The site on this target sets a mixed chemical problem. Its centre is a loop rich in greasy and aromatic side chains, with a glycine that leaves the backbone exposed. Around it stand positively charged residues, a lone acid on a strand, and a second loop offering a leucine and more open backbone. A binder has to cover the greasy surface, satisfy the exposed backbone polar groups, and place its charges opposite the right partners, all at once.

The target is a DUF4367 domain-containing protein from Eubacteriales, with this sequence: MVLMTTLSLPIALAQQGTAIGLPSPIFEATAEEAAKASGTFGAKLPEGAMDISYSYIKGKDRPVIFQVIFTWEEAKCSIRVFKGTQIEDLSGMFYPWAYDEEITIGVYPSHVMYNEGEVGVVIWYDEHNELVYNASIEGDVTLEKLMDLAIVNTK

The binder is a 91-residue minibinder, which starts as: GKVLDWTENSEEKILEIIEKLRESYRKNPKRKKDLKIGAVIKAYWKNYLKGKLTAAELELDGKILTIYTDLGEEIEFELSEEGLKILKKVL

The predicted pose of the binder on its target:
Amino acid sequence: MVLMTTLSLPIALAQQGTAIGLPSPIFEATAEEAAKASGTFGAKLPEGAMDISYSYIKGKDRPVIFQVIFTWEEAKCSIRVFKGTQIEDLSGMFYPWAYDEEITIGVYPSHVMYNEGEVGVVIWYDEHNELVYNASIEGDVTLEKLMDLAIVNTK
Amino acid sequence: GKVLDWTENSEEKILEIIEKLRESYRKNPKRKKDLKIGAVIKAYWKNYLKGKLTAAELELDGKILTIYTDLGEEIEFELSEEGLKILKKVL
């Protein structure tokens, strides 16, 4: 049968046969499971989103993060949602940014960072619900595409 | 492949990697991607120091250098031949 030495608790991740190291913090889920696990409402997707997959991310001393990954406008996109009380970047996309501005989207304090045509992140904070959103695009990113992802989720 | 787990004691090694990649570009400006890779590693290291990442690692496998993080990202770079030679000595 299996002989997982239990040990190793996130055994399957550590035993994925690669270098010894950091196990994946990502748990595949349905949209409902990810929203429940994160204590959020999940996220709305733009029209034309394809190849949609949901998950949640657990880490030490952080809120559980709802995640949806999808293809849109021929780029790989994600939206992460988590409980919080201020703008916070948990996008995992930490690059030297050519564009890096704090702005307001609707009524929400926001932060936009991107290298056009390569990668970008928009972060906004919904004070009323105490939810923080991080939307990312890898590929042909523009400011307008980042704003579109935020606008779908700010109504 | 070779792995460097990030800890509070990793700074000297991380800075060495960044500097060696900068040196690769300095020796041959056609290796601008080595400089860019170093800049991204530096950005991730800064966010580790700020506590945005609580666990991370670098892995070298063939010519592919990957950053794994406890936020689930796997950021891959294809090294130049000189970059690979340099990083094999450091890792």
């Amino acid at each position: 049968m299996v002989l997982m030495t239990t040990l190793s608790l996130p055994i399957a991740l550590a035993q994925q046969g690669t270098a010894i190291g950091l196990p994946s913090p990502i748990f595949e889920a349905t949209a409902e499971e990810a929203a429940k696990a994160s204590g959020t409402f999940g996220a709305k997707l733009p029209e034309g989103a394809m190849d949609i997959s949901y998950s949640y991310i657990k880490g030490k001393d952080r809120p559980v993060i709802f995640q949806v990954i999808f293809t849109w406008e021929e780029a790989k996109c994600s939206i992460r949602v988590f409980k919080g009380t201020q703008i916070e970047d948990l996008s995992g996309m930490f690059y030297p940014w050519a564009y890096d501005e704090e702005i307001t989207i609707g009524v929400y304090p926001s932060h936009v960072m991107y290298n056009e045509g390569e990668v970008g992140v928009v972060i906004w904070y919904d004070e009323h619900n105490e939810l923080v959103y991080n939307a990312s695009i890898e590929g042909d990113v523009t400011l307008e595409k980042l704003m579109d992802l935020a606008i779908v989720n700010t109504k | 492949g070779k792995v460097l787990d990030w800890t509070e004691n990793s700074e000297e090694k991380i800075l060495e990697i960044i500097e060696k990649l900068r040196e690769s570009y300095r020796k041959n400006p056609k290796r601008k991607k080595d400089l860019k890779i170093g800049a991204v590693i530096k950005a991730y290291w800064k966010n580790y120091l700020k506590g945005k990442l609580t666990a991370a690692e670098l892995e070298l496998d063939g010519k592919i250098l990957t950053i794994y993080t406890d936020l689930g990202e796997e950021i891959e770079f294809e090294l130049s031949e000189e970059g690979l030679k340099i990083l094999k000595k450091v890792l």

The structures and binding effects described here are all computed estimates, and only experiments could confirm them.

In the starting model, the binder's Tyr44, on its second helix, rests against the target's Gly92, Phe94 and Tyr95, and its side chain hydrogen-bonds to the backbone of Gly92 and Phe94. Val40 and Ala43 cover Tyr95, while Asn47 and Leu53 lie against Phe94. Leu71, in a binder loop, reaches the target's Arg62, Leu90, Gly92 and Phe94. Charged contacts surround this core: binder Lys36 with target Glu118, Asp70 with Arg62, and Glu73 with Arg80. This design is the first reference.

Step 1: Lys36 to Arg

The mutation Lys36 to Arg is expected to leave affinity about unchanged, and the reference stays. Lys36 sits on the binder's second helix and forms a salt bridge with the target's Glu118. Arg36 carries the same positive charge but holds no steady contact in the model, and Tyr44 also loses its packing against Tyr95. The lack of any predicted penalty suggests that the salt bridge contributes little here.

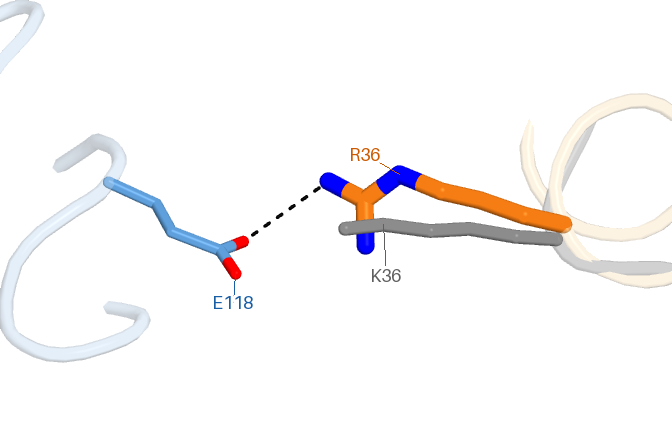
Close-up of Lys36 to Arg, with the target's Glu118. Only one of the repeated predictions is pictured each time, with dashes for its possible hydrogen bonds; the discussion ignores those that don't recur across predictions.

Step 2: Glu59 to Pro

Changing Glu59 to Pro is expected to reduce affinity strongly, so the reference is kept. Glu59 lies on a binder strand and makes only slight contact with the target's Ala19, so little is lost there directly. With Pro59, the model can no longer place the binder reliably. The likely reason is internal: proline is rigid and lacks the backbone hydrogen that strands use for pairing.

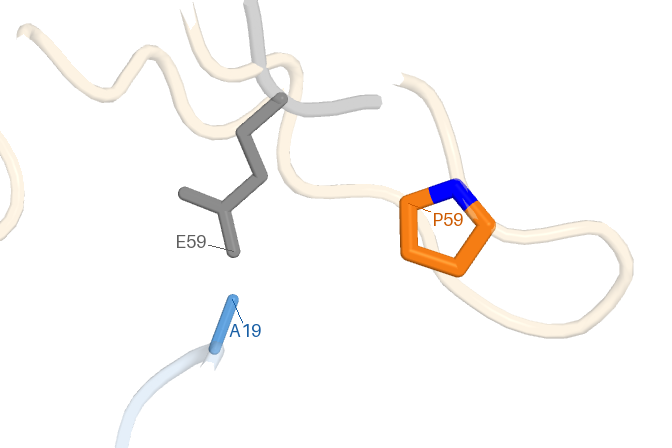
Close-up of Glu59 to Pro, laid onto the earlier design's pose, with the target's Ala19.

Step 3: Tyr44 to Val and Thr54 to Gln

Together, Tyr44 to Val and Thr54 to Gln are expected to reduce affinity by a large margin; the reference does not change. Tyr44 gives up its hydrogen bonds to the backbone of Gly92 and Phe94 and most of its packing, leaving Val44 with a faint touch on Phe94. In the binder loop, Gln54 gains a hydrogen bond to the backbone of the target's Lys60, which Thr54 only grazed. The binder also shifts. Valine has neither a hydroxyl nor an aromatic ring, which probably matters, though the pair does not separate the two effects.

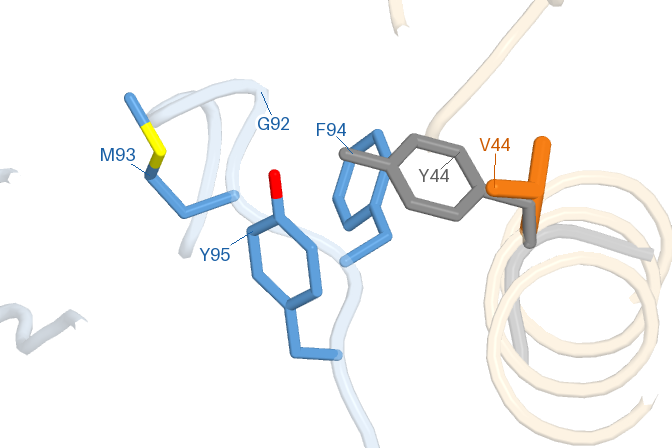
Close-up of Tyr44 to Val, with the target's Gly92, Met93, Phe94 and Tyr95.

Step 4: Tyr44 to Glu and Leu53 to Ile

With Tyr44 to Glu and Leu53 to Ile in place, affinity is expected to be strongly reduced, and the reference holds. Tyr44 is the aromatic residue over Gly92, Phe94 and Tyr95; Leu53, in a nearby loop, covers Phe94. The model finds no dependable placement for the double mutant, so its new contacts cannot be read. A negative charge in place of an aromatic ring suits this greasy patch poorly, which may explain much of the loss, but Ile53 is not tested apart from it.

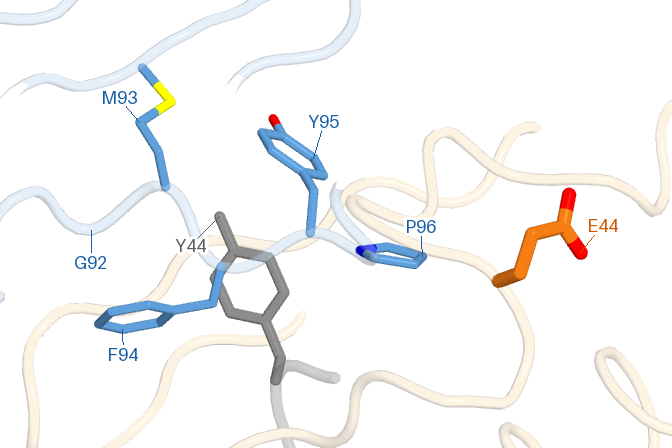
Close-up of Tyr44 to Glu, laid onto the earlier design's pose, with the target's Gly92, Met93, Phe94, Tyr95 and Pro96.

Step 5: Lys36 to Arg and Glu57 to Asp

The pair Lys36 to Arg and Glu57 to Asp is expected to make no real difference to affinity, and the reference stays. Arg36 trades the salt bridge with Glu118 for a hydrogen bond to the backbone of the target's Met1 and packing against Val2. On a binder strand, Glu57 rests against Gly21 and Leu22 and hydrogen-bonds to the backbone of Leu22; the shorter Asp57 keeps only that bond. The binder shifts, and Tyr44 loses Tyr95. Gains and losses may roughly cancel.

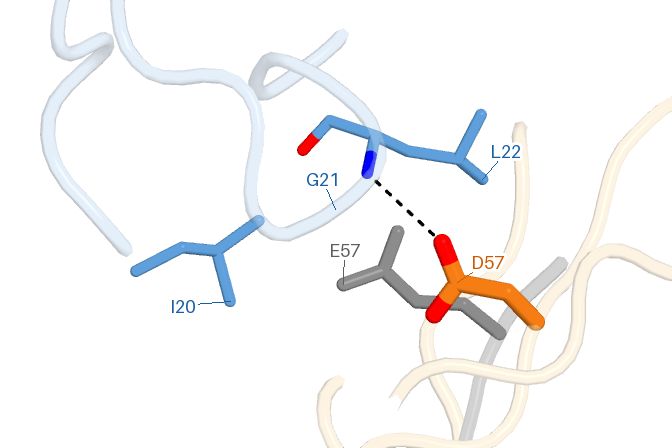
Close-up of Glu57 to Asp, with the target's Ile20, Gly21 and Leu22.

Step 6: Lys52 to Ile and Asp70 to Ser

Lys52 to Ile combined with Asp70 to Ser is expected to reduce affinity greatly, leaving the reference as it was. Both residues sit in binder loops. Lys52 lightly touches several target residues, among them Glu88, Asp89 and Phe94, while Asp70 pairs its charge with Arg62 and also bonds to it through its own backbone. The double mutant has no reliable modelled placement. Both mutations remove a charge, and serine cannot form the salt bridge to Arg62, a plausible cause that the pairing leaves unproven.

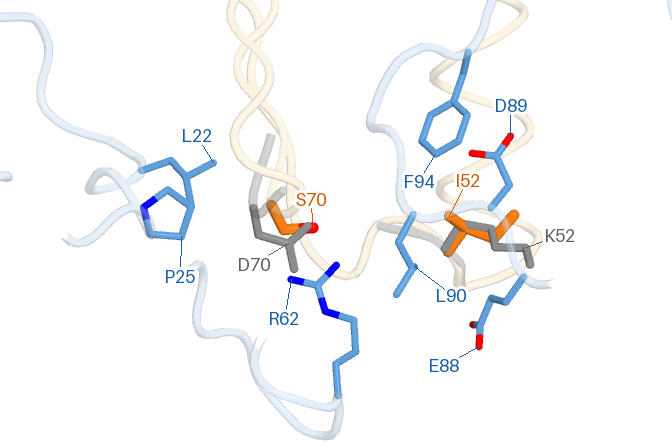
Close-up of Lys52 to Ile and Asp70 to Ser, laid onto the earlier design's pose, with the target's Leu22, Pro25, Arg62, Glu88, Asp89, Leu90 and Phe94.

Step 7: Tyr68 to Arg

The single mutation Tyr68 to Arg is expected to enhance affinity, and the design carrying it becomes the reference. Residue 68 lies on a binder strand near the target's Leu22, which both tyrosine and arginine touch only lightly. The one other recorded change is a loss, as Tyr44 no longer packs against Tyr95. These contacts do not explain the gain.

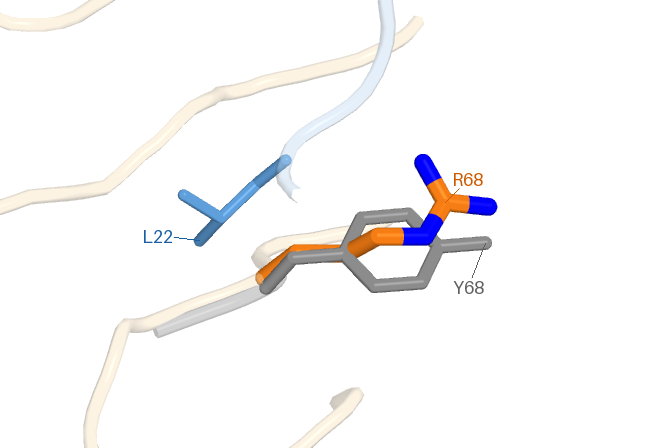
Close-up of Tyr68 to Arg, with the target's Leu22.

Step 8: Glu57 to Lys and Glu73 to Asp

Glu57 to Lys and Glu73 to Asp, made together, are expected to reduce affinity, so the Arg68 design remains the reference. Lys57 holds no steady contact, where Glu57 packed against Gly21 and Leu22 and bonded to the backbone of Leu22. Asp73, on another strand, keeps the salt bridge with Arg80 and the packing on Gly92, and no longer sits near the like-charged target Glu138. The binder shifts and Leu71 loses Gly92. The lost contacts at residue 57 are a likely factor, but the two mutations are not separated.

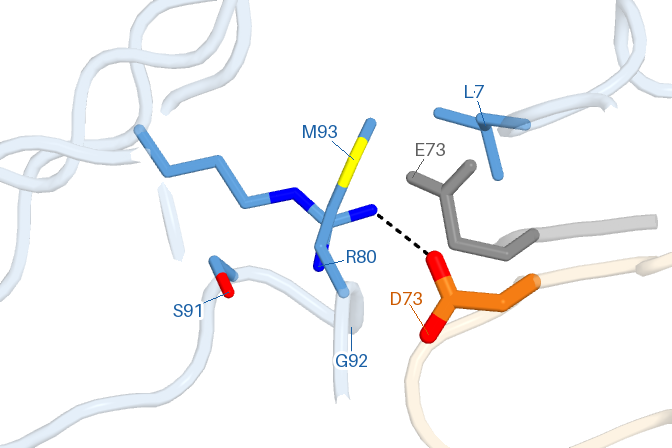
Close-up of Glu73 to Asp, with the target's Leu7, Arg80, Ser91, Gly92 and Met93.

Step 9: Glu73 to Asn and Glu74 to Lys

Introducing Glu73 to Asn and Glu74 to Lys is expected to enhance affinity, and this design becomes the new reference. Glu73 has a salt bridge with Arg80 but sits close to Glu138, which is also negative. Asn73 swaps the salt bridge for a hydrogen bond to Arg80, adds one to the backbone of Ser91, and still packs against Gly92. Lys74 only grazes the target's Leu7, and binder Lys52 now packs against Phe94. A neutral side chain that avoids repulsion from Glu138 may help, though Lys74 could share the credit.

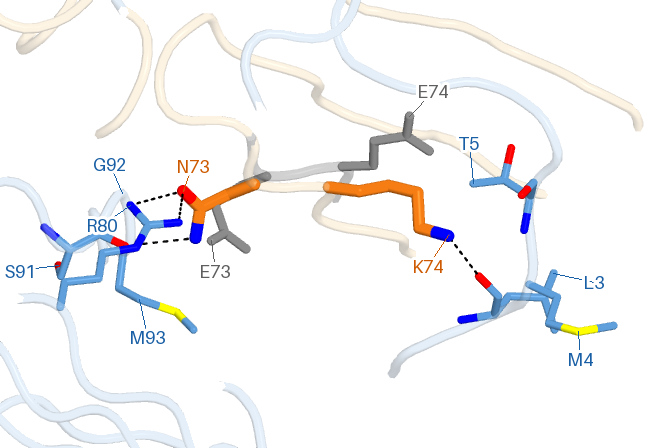
Close-up of Glu73 to Asn and Glu74 to Lys, with the target's Leu3, Met4, Thr5, Arg80, Ser91, Gly92 and Met93.

Step 10: Ala39 to Arg and Ala43 to Val

Ala39 to Arg with Ala43 to Val is expected to cut affinity sharply; the reference is unchanged. Both alanines are on the second helix, Ala39 just reaching the target's Pro96 and Ala43 resting against Phe94 and Tyr95. No trustworthy placement emerges for the variant. A large charged side chain beside Pro96 may be costly, but nothing here divides the loss between the two positions.

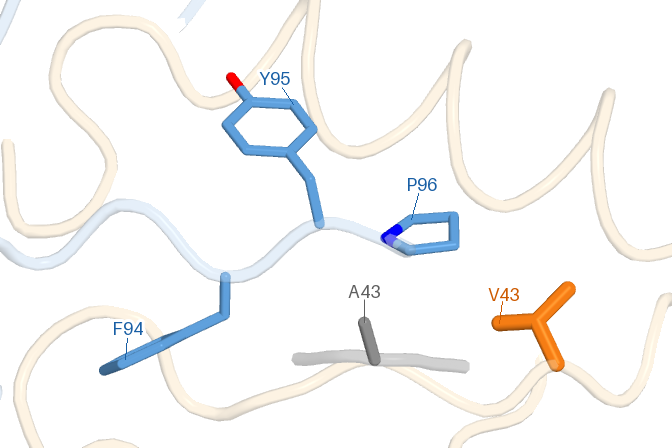
Close-up of Ala43 to Val, laid onto the earlier design's pose, with the target's Phe94, Tyr95 and Pro96.

Step 11: Ala43 to Leu and Tyr44 to Leu

When Ala43 to Leu and Tyr44 to Leu are combined, affinity is expected to be strongly reduced, and the reference stays. Leu43 covers Phe94 and Tyr95 as Ala43 did and adds Pro96, which Ala39 now packs against too. Leu44, however, keeps only Phe94, losing Gly92 and both backbone hydrogen bonds, and Lys52 loses Phe94. The binder shifts. Leucine is greasy but has no polar group to replace the tyrosine's bonds, a probable part of the cost.

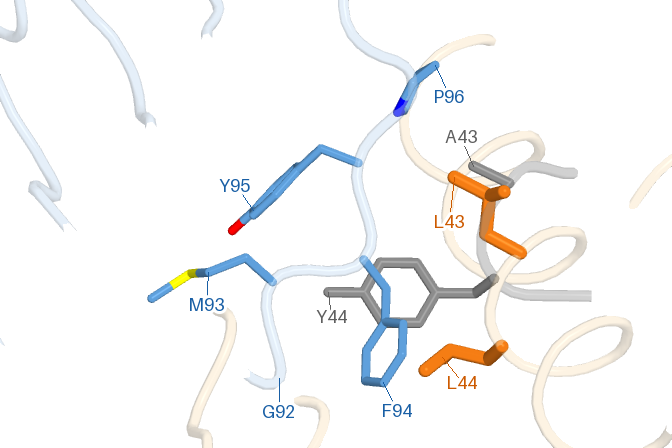
Close-up of Ala43 to Leu and Tyr44 to Leu, with the target's Gly92, Met93, Phe94, Tyr95 and Pro96.

Step 12: Ala43 to Leu

On its own, Ala43 to Leu is expected to leave affinity essentially level, and the reference is retained. Leu43 again packs against Phe94, Tyr95 and Pro96, and the binder shifts, but the extra contact brings no predicted gain. Compared with the previous step, this isolates Tyr44 to Leu as the source of the large predicted loss when Leu43 is present.

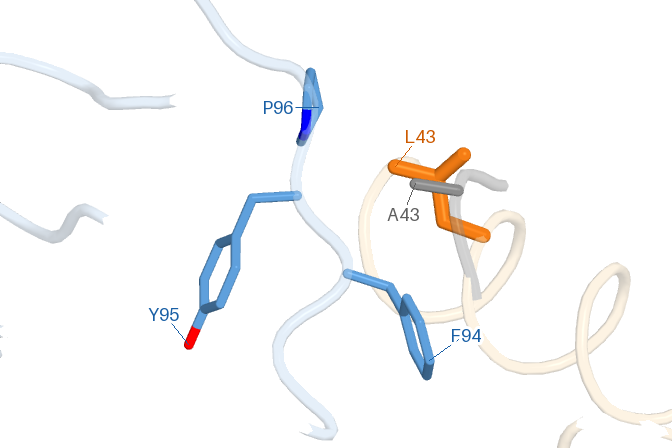
Close-up of Ala43 to Leu, with the target's Phe94, Tyr95 and Pro96.

Step 13: Leu71 to Glu and Asn73 to Tyr

Leu71 to Glu together with Asn73 to Tyr is expected to reduce affinity severely, so the reference stands. Leu71 packs against Arg62, Leu90, Gly92 and Phe94, and its backbone bonds to Arg80. Asn73 bonds to Arg80 and to the backbone of Ser91. The model cannot settle the double mutant on the site. Glutamate puts a charge where a greasy side chain met Leu90 and Phe94, a likely problem, yet the loss of Asn73 may matter as well.

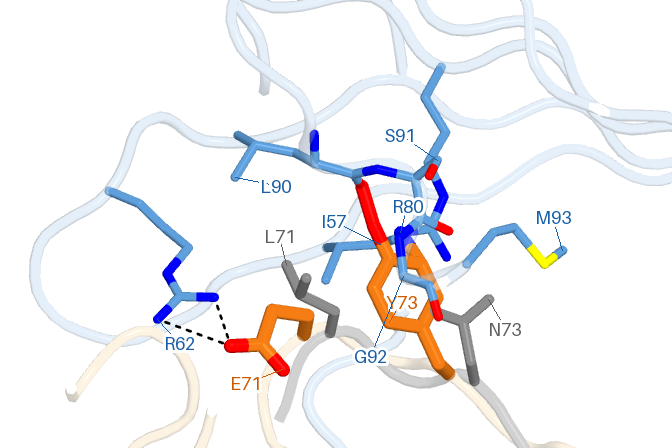
Close-up of Leu71 to Glu and Asn73 to Tyr, with the target's Ile57, Arg62, Arg80, Leu90, Ser91, Gly92 and Met93.

Step 14: Tyr44 to Phe and Asp70 to Glu

The mutations Tyr44 to Phe and Asp70 to Glu are jointly expected to reduce affinity, and the reference is not replaced. Phe44 still packs against Phe94 but loses Gly92 and the backbone hydrogen bonds. Glu70 keeps the salt bridge with Arg62 without the backbone bond beside it. The binder shifts; Ile75 gains Tyr95 while Lys52 loses Phe94. Phenylalanine keeps the ring but lacks the hydroxyl, which fits a loss, though Glu70 may contribute.

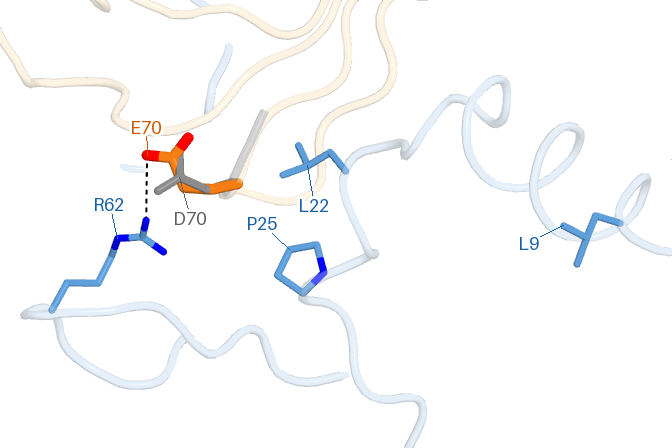
Close-up of Asp70 to Glu, with the target's Leu9, Leu22, Pro25 and Arg62.

Step 15: Thr54 to Asp and Glu57 to Ile

Thr54 to Asp and Glu57 to Ile, as a pair, are expected to enhance affinity, and the resulting design becomes the reference. In the preceding reference, Glu57 has no steady contact; Ile57 packs against Leu22. Asp54 lightly touches Lys60 and Arg62, and Arg68 gains a side-chain hydrogen bond to the backbone of Leu22. The binder shifts, and Leu71 gives up Phe94. Greasy Ile57 against greasy Leu22 is a sensible match, but Asp54, negative beside two positive residues, may also help.

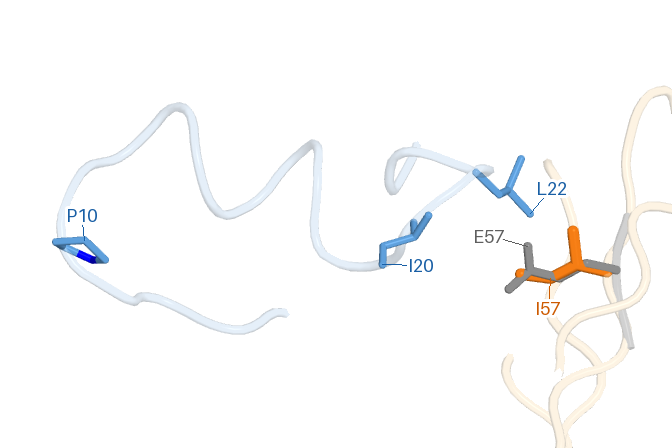
Close-up of Glu57 to Ile, with the target's Pro10, Ile20 and Leu22.

The final design

The last reference is the overall best, and its affinity is expected to be far higher than that of the starting design. It carries Thr54 to Asp, Glu57 to Ile, Tyr68 to Arg, Glu73 to Asn and Glu74 to Lys: GKVLDWTENSEEKILEIIEKLRESYRKNPKRKKDLKIGAVIKAYWKNYLKGKLDAAILELDGKILTIRTDLGNKIEFELSEEGLKILKKVL

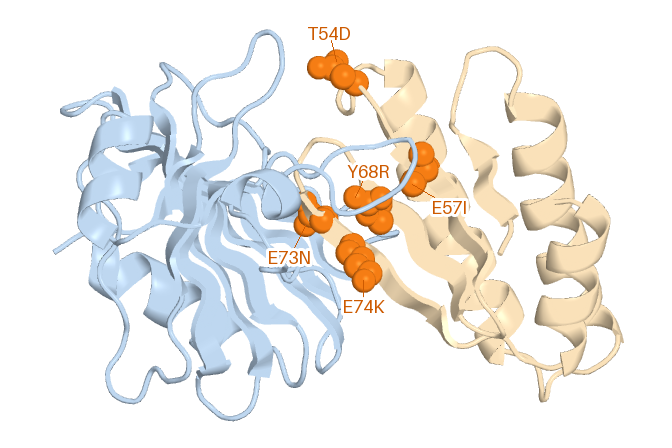
The whole final complex, target in pale blue and binder in pale orange, with the side chains that differ from the start as orange spheres.

What this target wants from a binder

The predictions favor a tyrosine at binder position 44, over Gly92 and Phe94. Every replacement there falls in a losing design, and leucine is the one whose cost is isolated. Aromatic packing and backbone hydrogen bonds both seem to be needed. Nearby, position 43 accepts alanine or leucine equally, while valine is tried only alongside Arg39.

Position 71 appears to want a greasy side chain, and position 70 an aspartate facing Arg62; the evidence for both comes from paired mutations. At position 73, asparagine is favored over glutamate, with Lys74 as a possible partner in that gain. Along the Leu22 edge, the predictions favor arginine at 68, the clearest single gain, and isoleucine at 57, tested only with Asp54. Lysine at 57 appears in a losing pair.

The salt bridge from position 36 to Glu118 looks dispensable, since arginine does as well there without it. What to avoid is clearest for proline at position 59, in a strand. Charge placed against the greasy loop, as with Glu44 or Glu71, also looks unwise, though each was tried with a second mutation.